The target was a GRAM domain-containing protein: MKDAFIASLFHEGVLGGAIYLQSDKVLYRTNKSQLERKYRNLEMPYYRIKRVETGWAFCFPTVTLVMKGGPSYKFIIFNRRRFLTRFQTLKHPPY

The starting antibody Fv, numbered sequentially along each chain, was: VH: EVQLQQSGPELVKPGASVKVSCKASGYTITKYPMYWVKQSHGKSLEWIGYIFAALDITSYNQKFKGKATLTVDKSSSTAFMHLNSLTSEDSAVYYCARNYTYDKPGFEYWGQGTSVTVSS VL: DIVLTQSPASLAVSLGQRATISCKASQSPPDDDGGLFNWYQQKPGQPPKLLIYAASKRASAIPARFSGSGSGTDFTLNIHPVQEEDAATYYCQQMSSIPFTFGGGTKLEIK

Modelled complex:
Amino acid sequence: MKDAFIASLFHEGVLGGAIYLQSDKVLYRTNKSQLERKYRNLEMPYYRIKRVETGWAFCFPTVTLVMKGGPSYKFIIFNRRRFLTRFQTLKHPPY
Amino acid sequence: EVQLQQSGPELVKPGASVKVSCKASGYTITKYPMYWVKQSHGKSLEWIGYIFAALDITSYNQKFKGKATLTVDKSSSTAFMHLNSLTSEDSAVYYCARNYTYDKPGFEYWGQGTSVTVSS
Amino acid sequence: DIVLTQSPASLAVSLGQRATISCKASQSPPDDDGGLFNWYQQKPGQPPKLLIYAASKRASAIPARFSGSGSGTDFTLNIHPVQEEDAATYYCQQMSSIPFTFGGGTKLEIK
Repeated sequence: MKDAFIASLFHEGVLGGAIYLQSDKVLYRTNKSQLERKYRNLEMPYYRIKRVETGWAFCFPTVTLVMKGGPSYKFIIFNRRRFLTRFQTLKHPPY
Repeated sequence: EVQLQQSGPELVKPGASVKVSCKASGYTITKYPMYWVKQSHGKSLEWIGYIFAALDITSYNQKFKGKATLTVDKSSSTAFMHLNSLTSEDSAVYYCARNYTYDKPGFEYWGQGTSVTVSS
Repeated sequence: DIVLTQSPASLAVSLGQRATISCKASQSPPDDDGGLFNWYQQKPGQPPKLLIYAASKRASAIPARFSGSGSGTDFTLNIHPVQEEDAATYYCQQMSSIPFTFGGGTKLEIK
């Protein structure tokens, strides 16, 4: 899937899931039922994203979505380069 | 206190197998990757692979694919490395290791090492 | 694979002086500035001990006389002032590209 990525959220541990880049938002989904409902289907509209930071956790590439107000969300995303390319395109469409 | 306690020395014949254990205490073994490292006598360190049970992933140095198999037993808080079809080139000290925290890479915690000697 | 070449292979340094150890990578790690570049100390019969992570940050309880620097393909470990307990072998490591690799080691002796 061109706009789907295996992604793991840092929230009280590391939680496996997926990120979907939609036309207006970043969507994170996980099937981990112990989480609050908000974090099982986490919606991050592009207009609410202040900036993106990259880094490392353990030995894995990370992407942190820094939100305009509220918490930042840190993810392990193994295919980080492709994620960032698609994210920038969808947040700032060429046309 | 985080500690990694490895199994004792192994003296084995060529063609045999060995299973090295690494018992983790002071933390939940599934929450951190466990790294495995080989050190042949008088030589540098080689990374074998890691296992990260929380995400159900393993990664191997291609050199050790087919040679090493990494597993974790959550109930005993123990990581294992199985080495098959041993030759004299597999004689080494083997270490398990872990990061300090998720945001501080590098191997802060090490097991004491397990010597494996493959005799002719 | 990224090959890490350490120099010198060995050195003898007088007590209280500076030891400088170089590590050169065969190619630059794809993403950045040494965020997954580490230094270890190893004494005979012991596991390696982490000294520096992220090229320049000291690990837990590591004295300030150990410092790291560098980016791209060139990294340096400095020990100043050298003390007797610093006699050991030192290894660099990269974790930015699989397989993770270590340098060949630098043996430090106190003369």

Nothing was measured; every structure and outcome described here is a computed prediction.

Carrying heavy Y35L, heavy Y50E and light D32S, the first candidate formed a complex predicted to be far less stable than the starting one. Heavy Tyr35 and Tyr50 had both rested on target Cys59, the latter also on target Phe60, while light Asp32 had only grazed target Trp56. No reliable pose emerged, possibly because a nonpolar patch lost two aromatic partners and faced a charge instead.

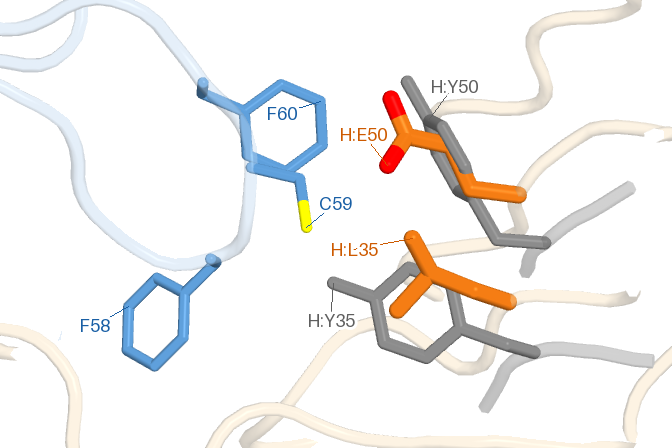
Heavy Y50E and Y35L beside target Phe58, Cys59 and Phe60, with old side chains gray, new ones orange and target residues blue. In every panel, a dashed line is a polar contact in that particular model; the description keeps to bonds found in a majority of the models.

For heavy P33Y and P105Q, predicted binding deteriorated sharply relative to the starting design, still the current lead. Heavy Pro33 in CDR-H1 had nestled against target Phe58 and Phe60, whereas heavy Pro105 in CDR-H3 had merely brushed the first of these. The candidate could not be placed confidently; tyrosine may have been too bulky so near two rings.

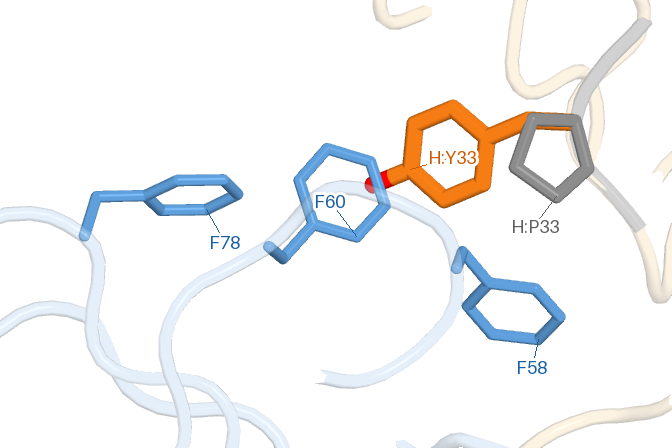
Heavy P33Y, overlaid on the earlier pose, with target Phe58, Phe60 and Phe78.

Modelled binding under heavy Y35F, light D32N and light L36F was severely impaired. Heavy Tyr35 lost only its hydroxyl, while light Leu36, which had leaned on target Trp56 and Cys59, became a larger, stiffer ring. Either change could have mattered, but without a trustworthy pose the cause remained open.

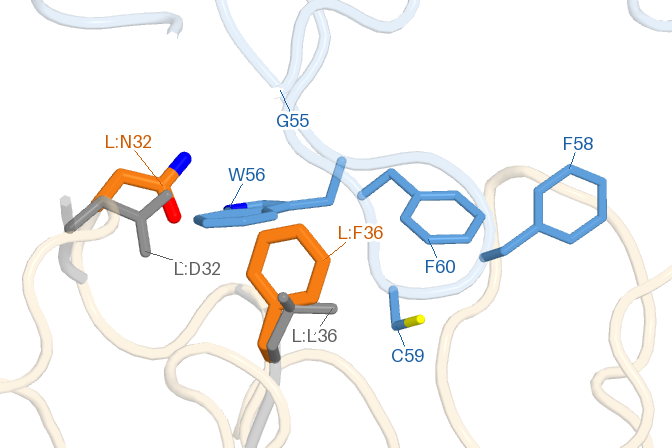
Light L36F and D32N, overlaid on the earlier pose, near target Trp56, Phe58 and Cys59.

Once heavy Y32D and F52Y were made, the binder was expected to grip far more loosely than the current lead. Heavy Tyr32 had lain against target Phe58, and heavy Phe52 in CDR-H2 had spanned target Val14, Phe58 and Phe60. The new arrangement was uncertain, but a carboxylate and a hydroxyl would both be costly to bury against such hydrophobic partners.

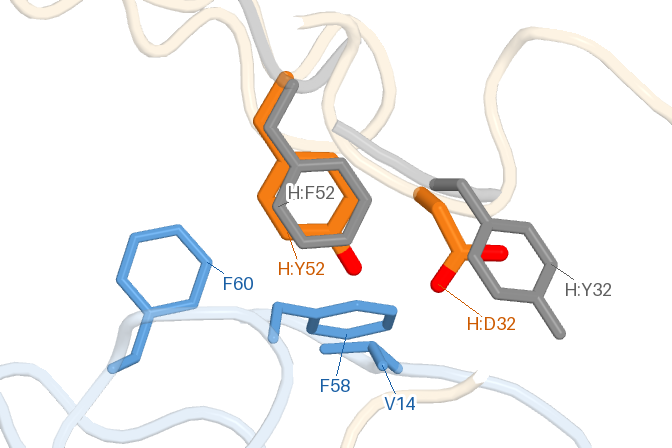
Heavy F52Y and Y32D, overlaid on the earlier pose, with target Val14, Phe58 and Phe60.

With heavy T101S, light G35S and light M95L, the computed binding outlook was positive, and this candidate became the current lead. Heavy Ser101 now skimmed target Phe58, and nearby heavy Pro105 settled onto that ring. Light Ser35, like the glycine before it, scarcely reached target Trp56, while light Leu95 touched target Cys59 less than methionine had. A better-seated CDR-H3 may explain the gain, though no substitution could be credited alone.

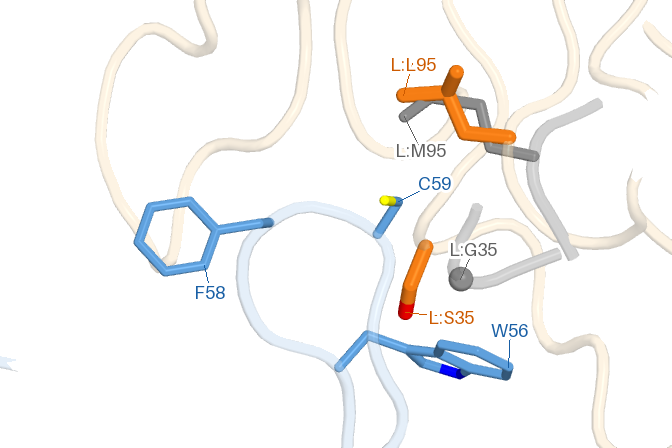
Light M95L and G35S near target Trp56, Phe58 and Cys59.

Following light D31T and L95I, the complex showed impaired binding in the prediction. Light Asp31 had formed a salt bridge with target Arg80, which neutral threonine could not retain. Light Ile95 sat closer against target Cys59, but heavy Ile57 slipped off target Phe60 and heavy Pro105 off target Phe58. These losses apparently outweighed the added packing.

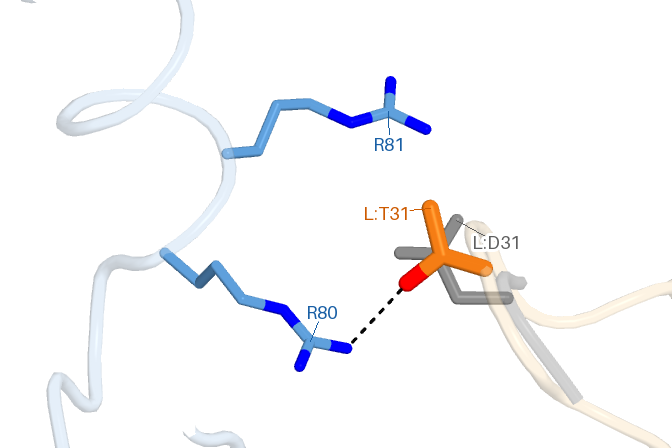
Light D31T beside target Arg80 and Arg81.

Carrying heavy P33K and Y35V, the modelled complex appeared far less stable than the current lead. A long, charged lysine replaced the compact proline beside target Phe58 and Phe60, and valine offered much less reach toward target Cys59 than tyrosine. Both plausibly spoiled the fit of CDR-H1, although no dependable pose showed how.

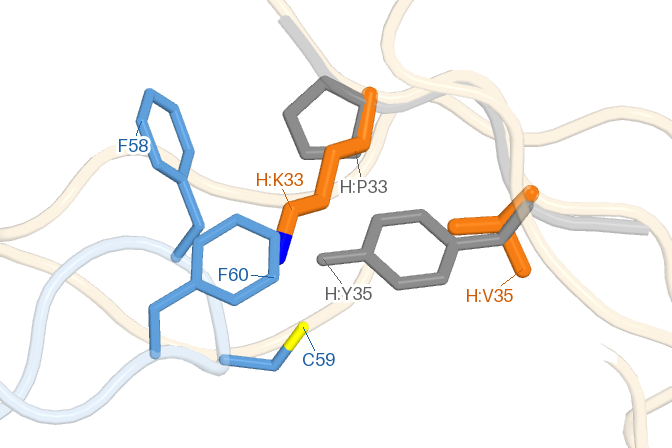
Heavy P33K and Y35V, overlaid on the earlier pose, with target Phe58, Cys59 and Phe60.

For heavy Y102W with light L95F and S96I, predicted binding deteriorated greatly. Heavy Tyr102 had pressed against target Phe10 and Phe58 and shared a backbone-to-backbone hydrogen bond with the latter. Light Leu95 and Ser96 had only grazed the target. All three side chains grew, so crowding was a reasonable suspicion, but the binding geometry was unresolved.

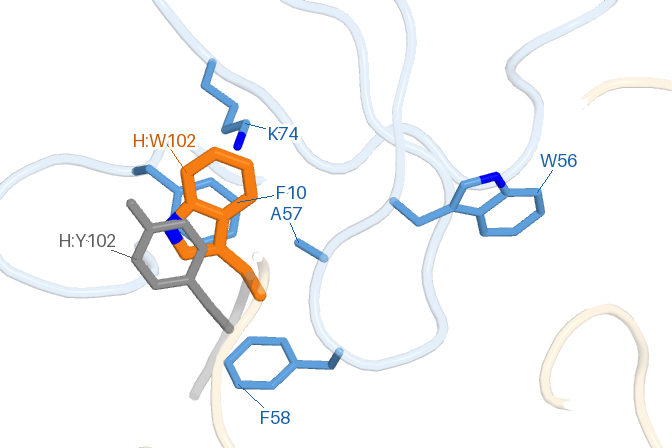
Heavy Y102W, overlaid on the earlier pose, near target Phe10, Phe58 and Lys74.

Computed binding under heavy Y35V, L55Y and P105A was badly impaired. Heavy Leu55 had fitted against target Ser8 and Val14, where tyrosine may have been too large. The other substitutions trimmed side chains that had supported target Cys59 and Phe58. No reliable placement was available to separate these effects.

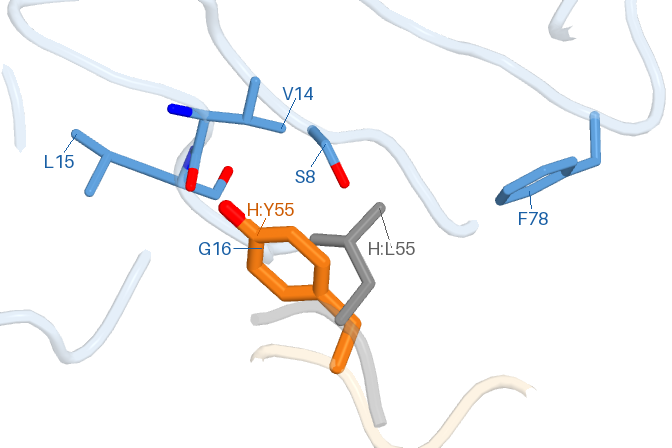
Heavy L55Y, overlaid on the earlier pose, near target Ser8, Val14 and Phe78.

Once heavy Y102E and light L36Q were made, the binder was predicted to grip more tightly, and it became the current lead. Heavy Glu102 kept the tyrosine's contacts with target Phe10 and Phe58, including the backbone hydrogen bond, and added packing against target Ala57 and a salt bridge to target Lys74. Light Gln36 stayed against target Trp56 and hydrogen-bonded to the backbone of target Phe58, which leucine's side chain cannot do. Light Ser96 also closed on target Trp56, although heavy Pro105 eased off target Phe58. Both new side chains probably suited their sites because they combined a nonpolar stem with a polar tip that found a partner.

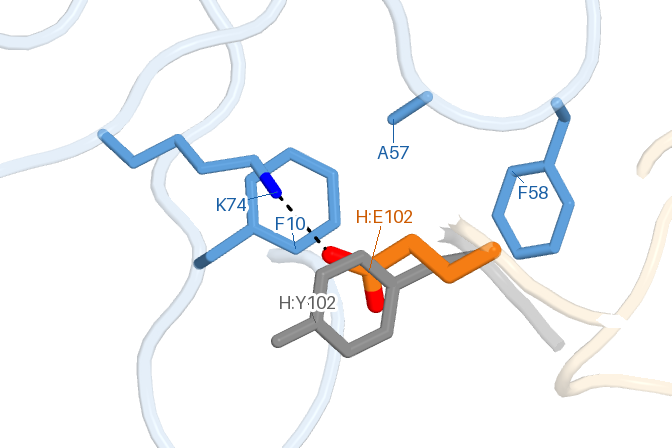
Heavy Y102E with target Phe10, Ala57, Phe58 and Lys74.

With heavy Y32N and F52H, the predicted binding outlook was strongly negative. The aromatic residues covering target Val14, Phe58 and Phe60 again gave way to more polar ones, and again no convincing pose resulted. This suggested a need for hydrophobic cover, though the two positions were never varied separately.

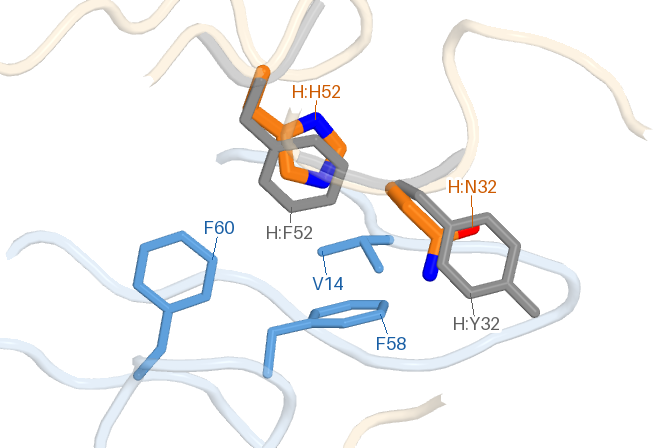
Heavy F52H and Y32N, overlaid on the earlier pose, with target Val14, Phe58 and Phe60.

Following heavy N99T and light Q36L, the complex showed much weaker modelled binding. Heavy Thr99 hardly reached target Phe58, against which asparagine had rested. The restored light Leu36 still met target Trp56 but gave up the hydrogen bond to the target backbone. Light Leu95 gained packing on target Cys59 as heavy Tyr50 lost it, and other contacts with target Ala57 and Trp56 loosened. The missing hydrogen bond probably contributed, but so might the threonine.

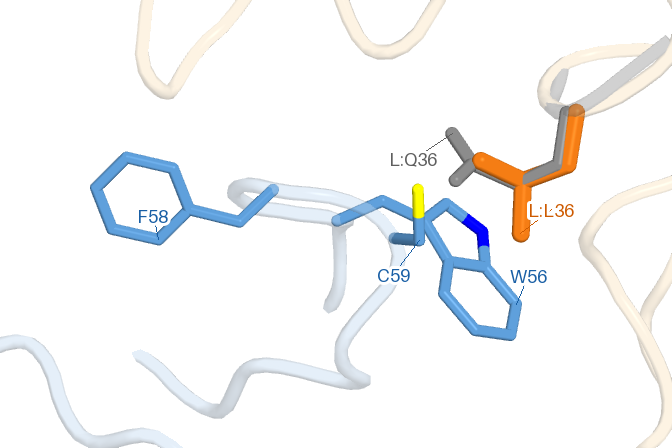
Light Q36L near target Trp56, Phe58 and Cys59.

Carrying heavy I57L and light D32G, the computed complex appeared more stable, and this candidate became the current lead. Heavy Leu57 lay against target Phe60 and Phe78 just as isoleucine had, and light position 32 made no lasting contact before or after. The gains lay elsewhere: light Pro30 and Asp31 settled on target Trp56, and light Leu95 on target Cys59. Glycine's flexibility may have let CDR-L1 fit more closely, although its effect was not isolated.

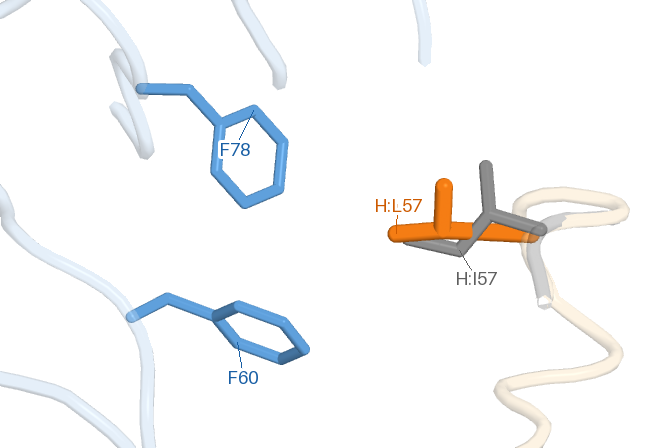
Heavy I57L beside target Phe60 and Phe78.

For heavy Y32S and P105F, predicted binding deteriorated steeply relative to the current lead. Heavy Ser32 still met target Phe58, and heavy Phe105 engaged target Trp56 and Phe58 where proline had made only glancing contact. Light Ser35 replaced light Pro30 against target Trp56, and heavy Glu102 left target Ala57. These shifts did not readily explain so large a drop, though serine offers far less surface than tyrosine.

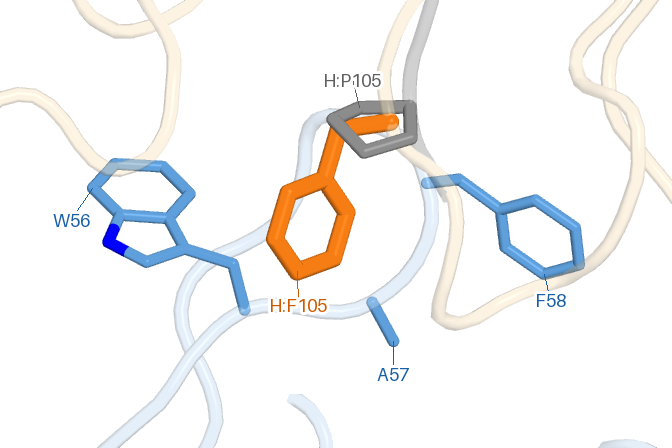
Heavy P105F with target Trp56, Ala57 and Phe58.

Expected binding under heavy E102V and light F100Y was greatly impaired. Heavy Val102 preserved the packing and backbone hydrogen bond but could not pair with target Lys74. Light Tyr100 stayed on target Cys59, as phenylalanine had, while heavy Tyr50, heavy Leu57 and light Pro30 lost their hold on target Cys59, Phe60 and Trp56, respectively. The broken salt bridge was a likely cause, although the added hydroxyl could have contributed.

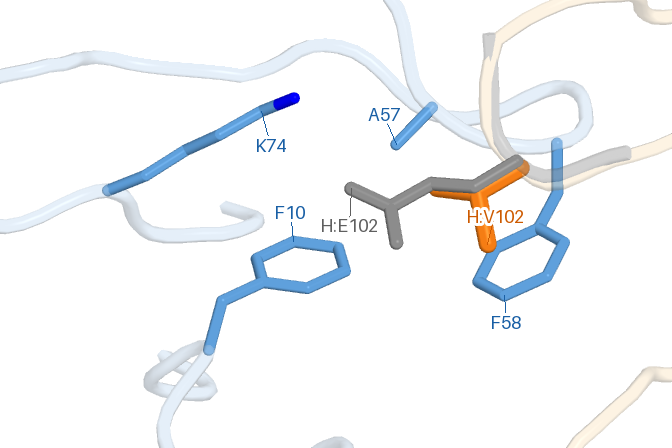
Heavy E102V with target Phe10, Ala57, Phe58 and Lys74.

Once heavy N99Q and light L95M were made, the binder was predicted to grip more loosely than the current lead. Heavy Gln99 remained against target Phe58 and added a hydrogen bond to its backbone. Light Asp31 formed a salt bridge with target Arg80, and light Ser35 a hydrogen bond with target Trp56. However, light Met95 drew back from target Cys59, and light Pro30 from target Trp56. The new polar bonds seemingly did not repay the lost packing.

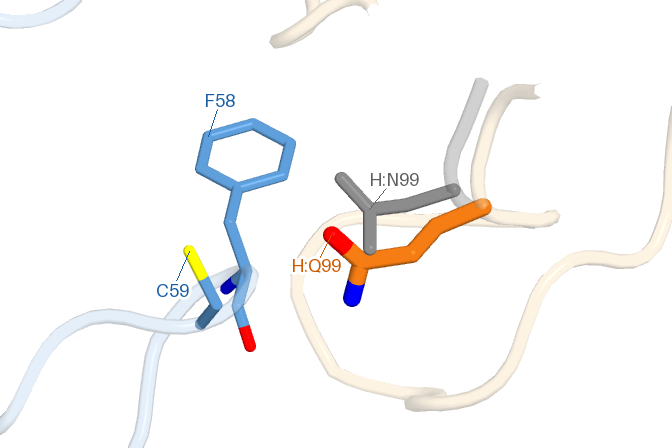
Heavy N99Q beside target Phe58 and Cys59.

The best design overall therefore combined heavy I57L, T101S and Y102E with light D32G, G35S, L36Q and M95L. It was predicted to bind far better than the start, with a confidently modelled interface.

Its sequence was: VH: EVQLQQSGPELVKPGASVKVSCKASGYTITKYPMYWVKQSHGKSLEWIGYIFAALDLTSYNQKFKGKATLTVDKSSSTAFMHLNSLTSEDSAVYYCARNYSEDKPGFEYWGQGTSVTVSS VL: DIVLTQSPASLAVSLGQRATISCKASQSPPDGDGSQFNWYQQKPGQPPKLLIYAASKRASAIPARFSGSGSGTDFTLNIHPVQEEDAATYYCQQLSSIPFTFGGGTKLEIK

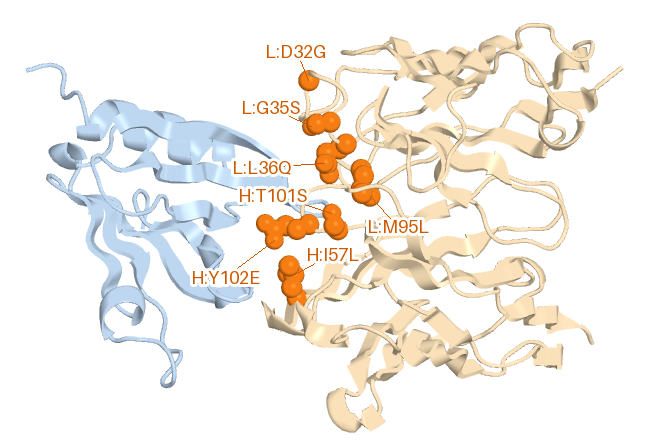
The whole final complex, with the target pale blue, the binder pale orange and side chains that differ from the start as orange spheres.

Overall, the predictions favored a close, largely hydrophobic fit around the target stretch from Trp56 to Phe60. Aromatic heavy Tyr32, Tyr35, Tyr50 and Phe52, together with compact heavy Pro33 and Asn99, enclosed target Phe58, Cys59 and Phe60. Light Leu95 and Phe100 added nonpolar cover for target Cys59, and leucines at heavy 55 and 57 reached target Val14 and Phe78. Light Pro30, Asp31 and Ser96 lined target Trp56, perhaps helped by a flexible glycine at light 32.

Longer polar side chains were favored at two sites with ready partners: glutamate at heavy 102 for target Lys74, and glutamine at light 36 for the backbone of target Phe58. Because substitutions always came in groups, each individual preference remained an inference. With that caution, the predictions argued against making heavy 32, 50 or 52 more polar, replacing heavy Tyr35 or Asn99, enlarging heavy 33 or 55, and surrendering either of those two polar pairings.